The starting design was a 68-residue helical minibinder that sat mainly by its first helix against a bacterial polymerase nucleotidyl transferase domain-containing protein. All structures and binding changes described here were computed, and none was measured.

Target sequence: MIELDTIQEFNRRVVQMYKPQKVILFGSYATGTPSAESDVDILVILPFQGKSVAKSAEILNQIDPRFPIDLLVRTPEQVQDRLDKGDFFIQEIMHKGKVLYEAPHA

Starting binder: SMKAPWKKILADLVVESREELKARGPAGDDLIKQVHALYAEINKMIDNGASAKDLESALDKIREIIAQ

A model of the two together, with the target as the first chain:
């Protein structure tokens, strides 16, 4: 099991380096049901250009967390577009996720 | 846990299916209801830890609806 302090250390480094709009913990670690095999599921919302998978890889390369993480990176516009299209996955993250960080006046 | 990757796959498929079925007009409305029923079923399967094989078979049912 990955401790909350370890997750919060990753969050602090993301906030320091990237100044995201929001960081959300979701999945089993947010609902309190993780197993030993669970990845830590995190959504980072920030403006960027290019592919989401490339931005996620960049962040993981820069921070190099030492725990299993499934990092999703989305622009605010991408999140809103998926919500407008009725994307149940993004809806669940926004409604049941634990907000680790939110920028002032977002 | 593989629940989050499977839920993303399911959500993407539902969004794509709904967009295509809406383009068929009223003929697609009943099929959209079937897609939403399958969404509810598959979402429960994911929460209950269904195997990858069972999840792929269930997702294929949605794909079959839009292939009609």
């Amino acid at each position: 099991m990955i401790e909350l302090d370890t997750i919060q250390e990753f969050n602090r480094r993301v906030v320091q380096m990237y100044k995201p709009q929001k960081v959300i913990l979701f999945g089993s670690y947010a609902t309190g049901t993780p197993s030993a095999e669970s990845d830590v599921d995190i959504l980072v919302i920030l403006p960027f250009q290019g592919k989401s998978v490339a931005k996620s890889a960049e962040i993981l390369n820069q921070i190099d967390p030492r725990f299993p993480i499934d990092l999703l990176v989305r622009t605010p516009e991408q999140v809103q577009d998926r919500l407008d299209k009725g994307d149940f996955f993004i809806q669940e993250i926004m409604h049941k996720g634990k907000v680790l960080y939110e920028a002032p006046h977002a | 846990s593989m629940k989050a990757p499977w839920k993303k796959i399911l959500a993407d498929l539902v969004v794509e299916s709904r967009e295509e079925l809406k383009a068929r007009g009223p003929a697609g409305d009943d099929l959209i209801k079937q897609v939403h029923a399958l969404y509810a079923e598959i979402n429960k399967m994911i929460d209950n830890g269904a195997s990858a094989k069972d999840l792929e078979s269930a997702l294929d049912k949605i794909r079959e609806i839009i292939a009609q």

Along binder helix 1, Lys7, Lys8 and Ala11 lay against target Phe89. Lys7 also formed a salt bridge with target Glu92, while Lys8 sat near the like-charged target Arg74. Binder Asp12 paired with target Arg82, close to target Asp87. Further along, Val15 rested on target Lys85 and Asp87, and Arg18 hydrogen-bonded to the backbone of target Lys85 and Gly86. Binder Val14 and, from helix 2, Tyr39 met target Phe88. At the binder's N-terminus, Ser1 touched target Ser38 and shared a backbone hydrogen bond with target Glu37.

Each design below made one substitution in the incumbent, the best binder up to that point.

Checked in silico, Ala11Glu looked like a major downgrade. Alanine had tucked its methyl group against target Phe89, and with glutamate the binder could not be placed reliably. A larger, charged side chain probably suited neither that ring nor the nearby target Asp87.

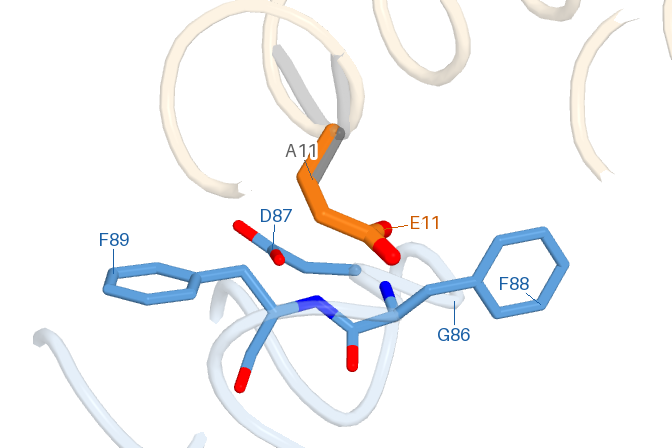
Ala11Glu overlaid on the incumbent's pose, with the old side chain gray, the new one orange, and target Gly86, Asp87, Phe88 and Phe89 blue. Only one of the repeated predictions is pictured each time, with dashes for its possible hydrogen bonds; a bond that most other predictions lack is treated as absent in the text.

Tyr39Phe seemed to hurt predicted binding badly. Tyrosine had leaned on target Phe88, and although the ring was retained, no dependable complex emerged. The hydroxyl apparently mattered, but the starting contacts did not show why.

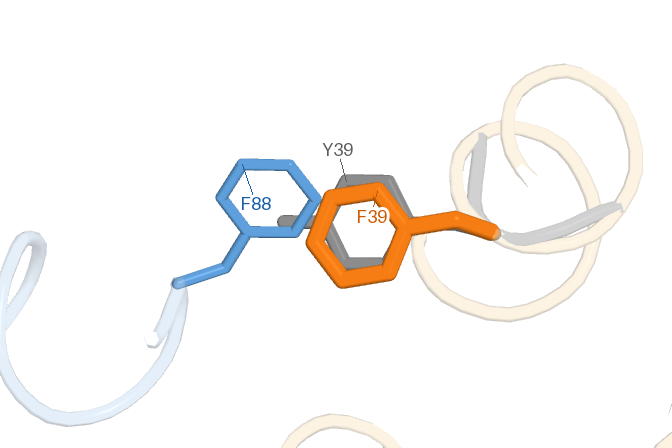
Tyr39Phe overlaid on the incumbent's pose, beside target Phe88.

Asp12Leu greatly weakened modelled binding. It removed the salt bridge to target Arg82 and left the binder's position uncertain. That charge pair was presumably worth more than any relief from repulsion by target Asp87.

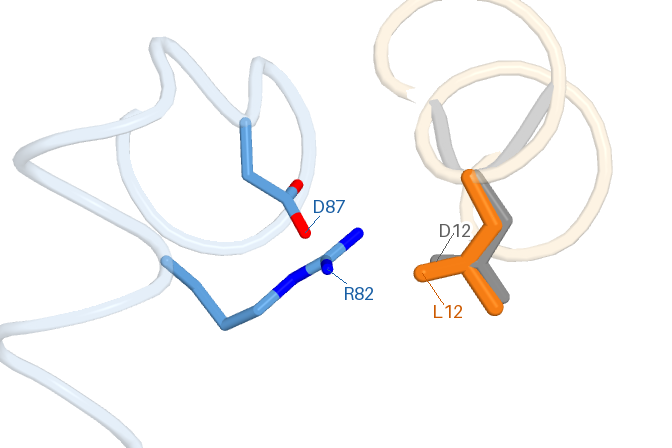
Asp12Leu overlaid on the incumbent's pose, with target Arg82 and Asp87.

Ala11Arg was predicted to make the binder far less sticky. The compact contact with target Phe89 gave way to no well-defined binding mode. Since both charges had now fared poorly here, size was a likelier cause than the sign of the charge.

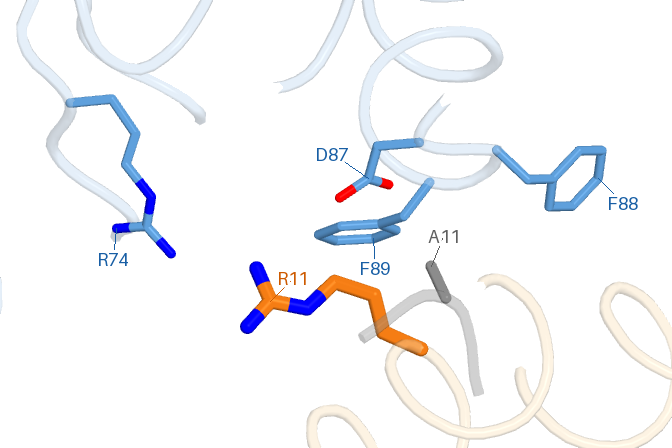
Ala11Arg with target Arg74, Asp87, Phe88 and Phe89.

The Ala11His substitution sharply decreased computed affinity. No convincing complex formed, perhaps because an imidazole ring needed more room than alanine had occupied beside target Phe89.

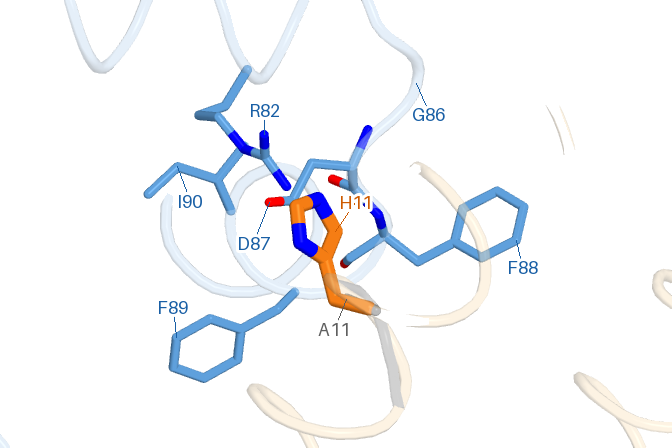
Ala11His overlaid on the incumbent's pose, with target Arg82 and Gly86 through Ile90.

Set against the incumbent, Ala11Leu came out far behind in predicted affinity. Leucine ordinarily suits an aromatic neighbour such as target Phe89, yet it too left the binder without a settled position. This suggested crowding, which a hydrophobic side chain cannot overcome if it does not fit.

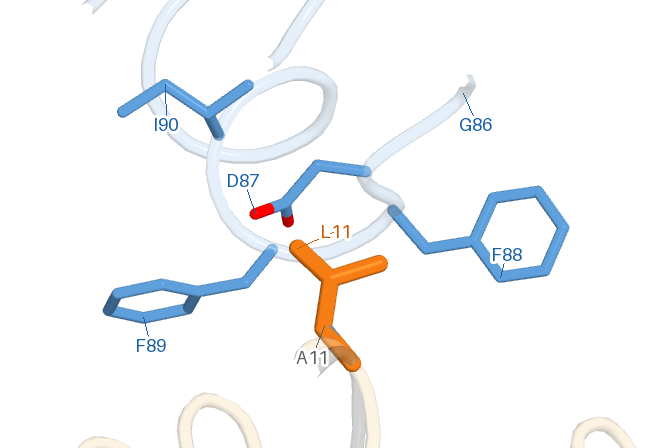
Ala11Leu overlaid on the incumbent's pose, with target Gly86 through Ile90.

In silico, Lys8Leu looked like a major upgrade, and it became the incumbent. Leucine kept the contact with target Phe89 while removing a positive charge from beside target Arg74, so relief of repulsion was the likely benefit. Elsewhere, binder Ser1 traded its contact with target Ser38 for a backbone hydrogen bond to target Asp39. The design advanced even though Lys7 lost its salt bridge to target Glu92 and Ala11 eased away from target Phe89.

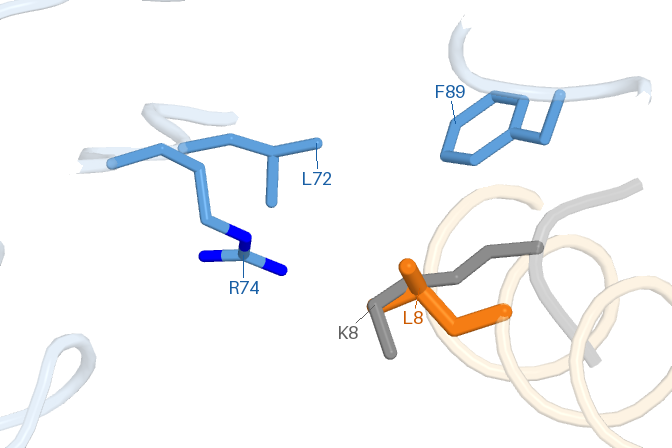
Lys8Leu with target Leu72, Arg74 and Phe89.

Ala11Arg, retried with Leu8 in place, seemed very harmful to predicted binding. Alanine now only grazed target Arg82, Asp87 and Phe89, but arginine again yielded no reliable complex. A residue with little contact does not necessarily have room to grow.

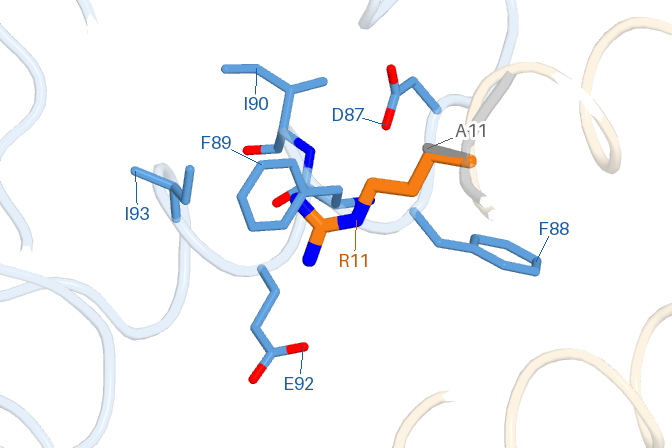
Ala11Arg overlaid on the Leu8 incumbent's pose, with target residues including Asp87, Phe89 and Glu92.

Lys7Leu severely weakened computed binding. Lysine had lain against target Phe89, whereas the leucine variant had no clear placement. The salt bridge to target Glu92 was already gone, so its loss could not be the explanation; lysine's flexible reach or overall charge may have mattered.

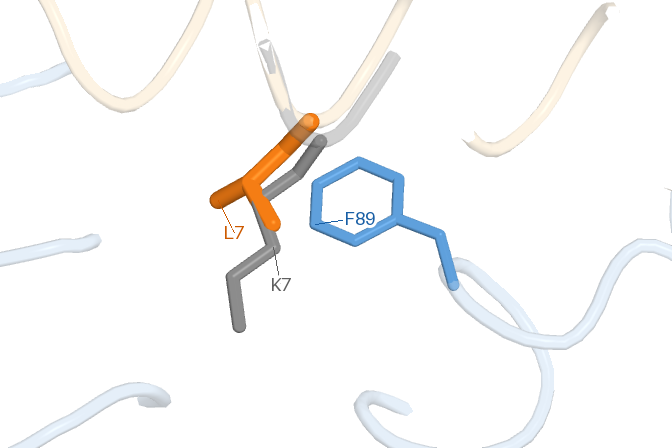
Lys7Leu beside target Phe89.

Val15Leu left the modelled binder much less sticky. The side chain still met target Lys85 but exchanged target Asp87 for Arg82. Valine's compact shape probably fitted better, and the longer leucine may have intruded on the salt-bridge partner of binder Asp12.

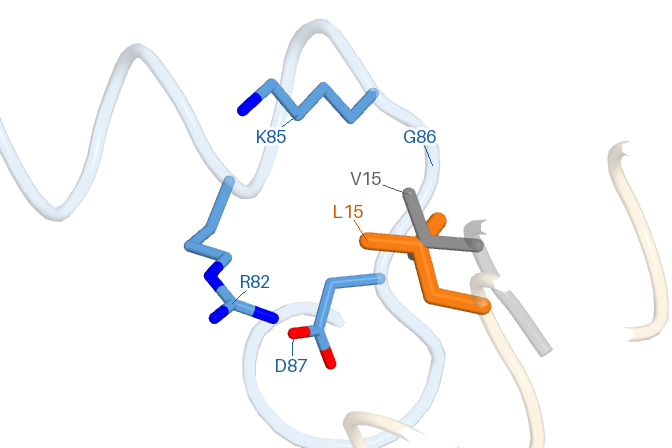
Val15Leu with target Arg82, Lys85, Gly86 and Asp87.

Within helix 1, Glu19Phe greatly decreased predicted affinity. Glutamate had only brushed target Lys85, yet with phenylalanine the complex became uncertain. So faint a contact explained little, though longer-range attraction to the lysine may have been lost.

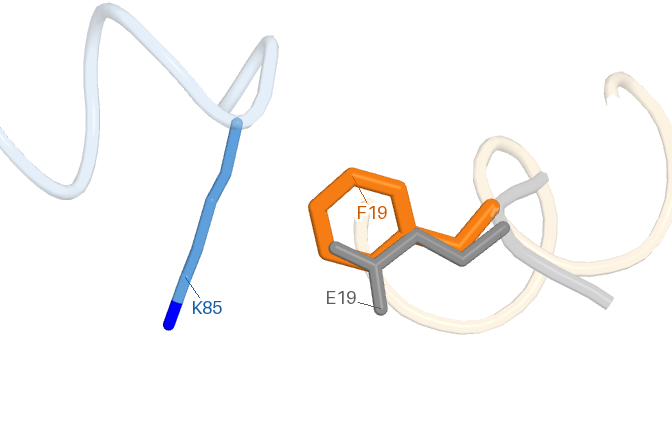
Glu19Phe beside target Lys85.

The computed affinity of Val14Ala came out behind the incumbent's. Valine had covered part of target Phe88, while alanine made no lasting contact. Binder Tyr39 gained a hydrogen bond to the backbone of target Phe89, which apparently did not repay the lost hydrophobic packing.

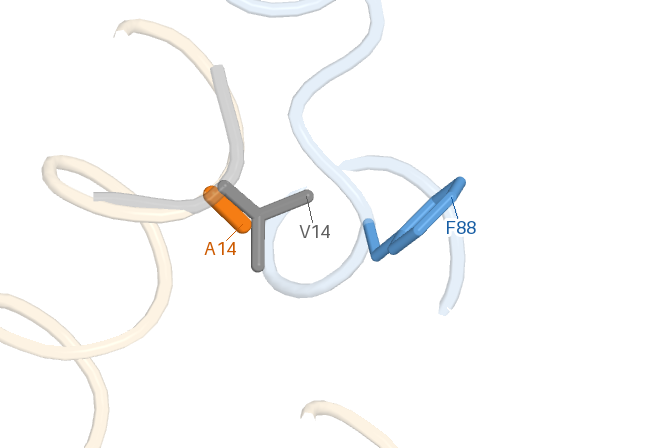
Val14Ala beside target Phe88.

Ile66Val looked like an upgrade in the calculations and joined Leu8 in the incumbent. The position lay in helix 3, where neither side chain made sustained contact with the target. The interface therefore did not explain the gain, although a change in the binder's own packing was possible.

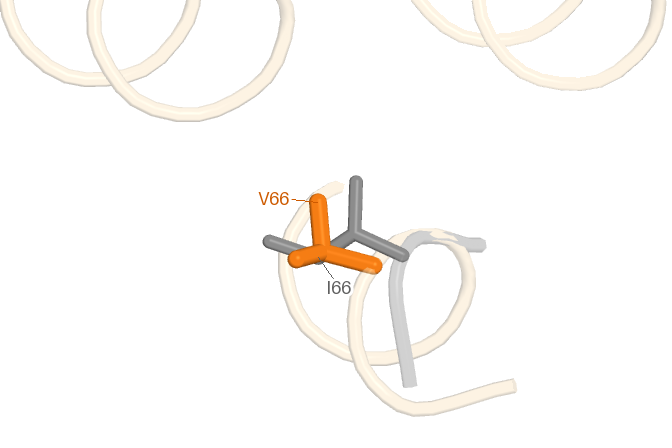
Ile66Val, with no target residue near enough to be drawn.

Arg18Lys seemed to hurt modelled binding. Arginine had hydrogen-bonded to the backbone of target Lys85 and Gly86; lysine merely skimmed target Gly86 and Phe88, although binder Ser1 gained a hydrogen bond to target Asp39. With charge conserved, the loss pointed to arginine's broad guanidinium group, which can bridge neighbouring carbonyls.

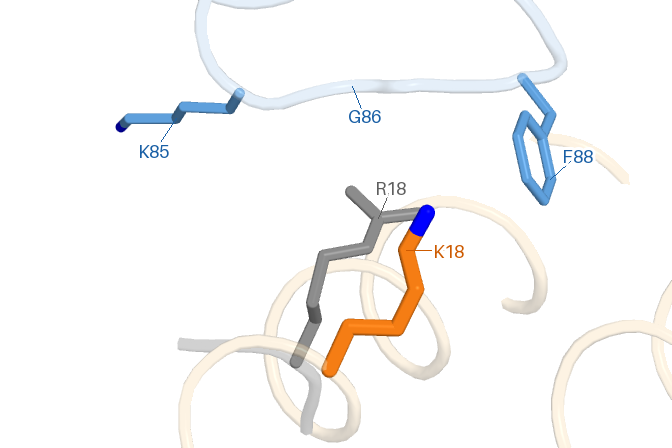
Arg18Lys with target Lys85, Gly86 and Phe88.

Ala4Val improved predicted binding and was carried forward with Leu8 and Val66. Near the start of helix 1, alanine had scarcely reached target Asp41, Asp70 and Phe89. Valine settled against target Phe26, Asp70 and Leu72, its extra methyl groups probably filling a partly hydrophobic space.

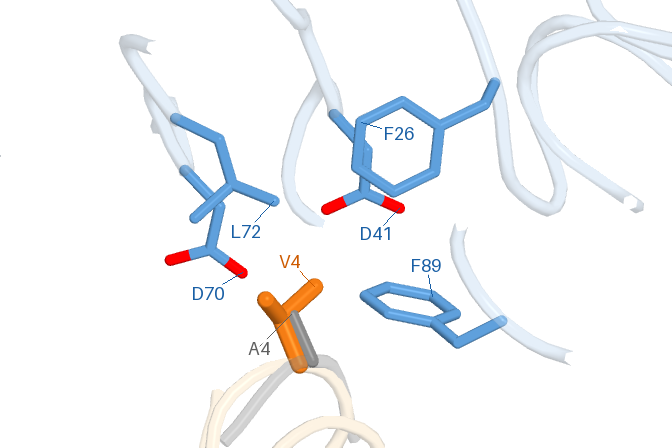
Ala4Val with target Phe26, Asp41, Asp70, Leu72 and Phe89.

Val4Ile was predicted to render the binder far less sticky. Isoleucine held none of valine's contacts with target Phe26, Asp70 and Leu72, and binder Ser1 lost its backbone hydrogen bond to target Asp39. The site appeared narrowly sized, underfilled by alanine and overfilled by isoleucine.

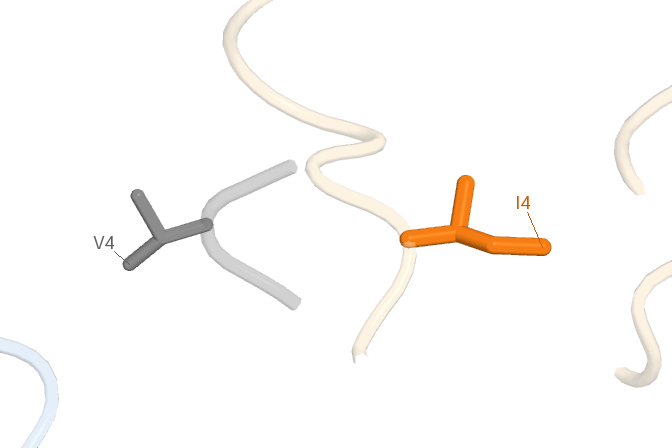
Val4Ile with the incumbent overlaid on the new pose and no target residue near enough to be drawn.

The Val15Ile substitution steeply decreased computed affinity. Valine's fit against target Lys85 and Asp87 gave way to an unresolved complex. Isoleucine shares valine's beta branching but fared poorly, as leucine had, which implicated the extra carbon.

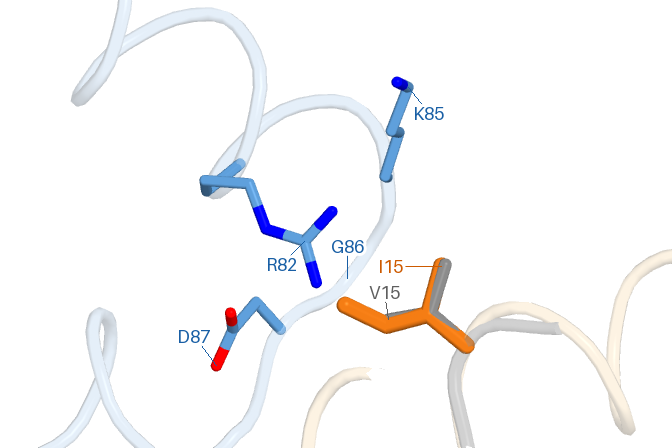
Val15Ile overlaid on the incumbent's pose, with target Arg82, Lys85, Gly86 and Asp87.

Against the incumbent, Ser1Glu came out far behind in expected affinity. Serine had nestled against target Asp39 and made a backbone hydrogen bond to it, while the glutamate variant could not be positioned with confidence. A carboxylate was plausibly repelled by this acidic patch.

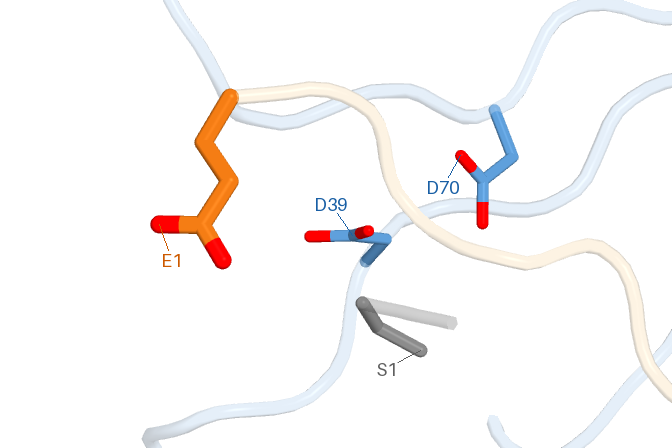
Ser1Glu overlaid on the incumbent's pose, with target Asp39 and Asp70.

The best design overall was Ala4Val + Lys8Leu + Ile66Val, which ranked far above the start and had a confidently predicted interface.

Final binder: SMKVPWKLILADLVVESREELKARGPAGDDLIKQVHALYAEINKMIDNGASAKDLESALDKIREIVAQ

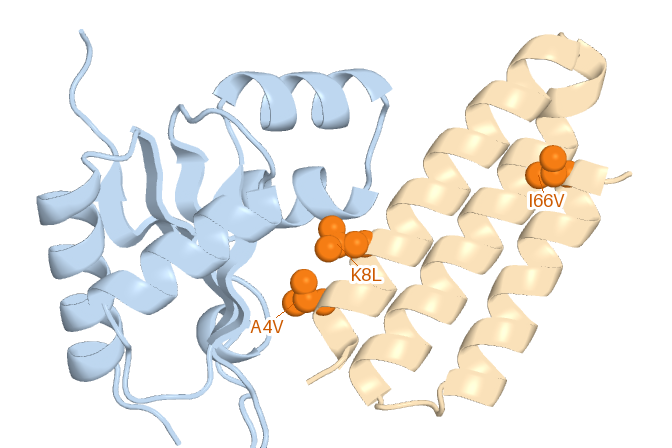
The final complex, with the target pale blue, the binder pale orange, and the side chains of Ala4Val + Lys8Leu + Ile66Val as orange spheres.

For this target, the predictions favored a binder that surrounded its two adjacent phenylalanines: Lys7 and an uncharged Leu8 against target Phe89, and Val14, Tyr39 and the untested His36 against target Phe88. They also favored specific polar partners, namely an acidic Asp12 for target Arg82, Arg18 for the backbone of target Lys85 and Gly86, and a small Ser1 beside target Asp39. Valine was the preferred size at binder position 4, against target Phe26, Asp70 and Leu72, and at position 15, against target Lys85 and Asp87. Binder Glu19 and Val66 were preferred for less evident reasons.

The predictions argued against enlarging binder Ala11, exceeding valine at positions 4 and 15, shrinking Val14, or placing like charges near target Arg74 and Asp39. They favored added hydrophobicity only where it fitted, and disfavored even the conservative replacements of binder Arg18 by lysine and Tyr39 by phenylalanine.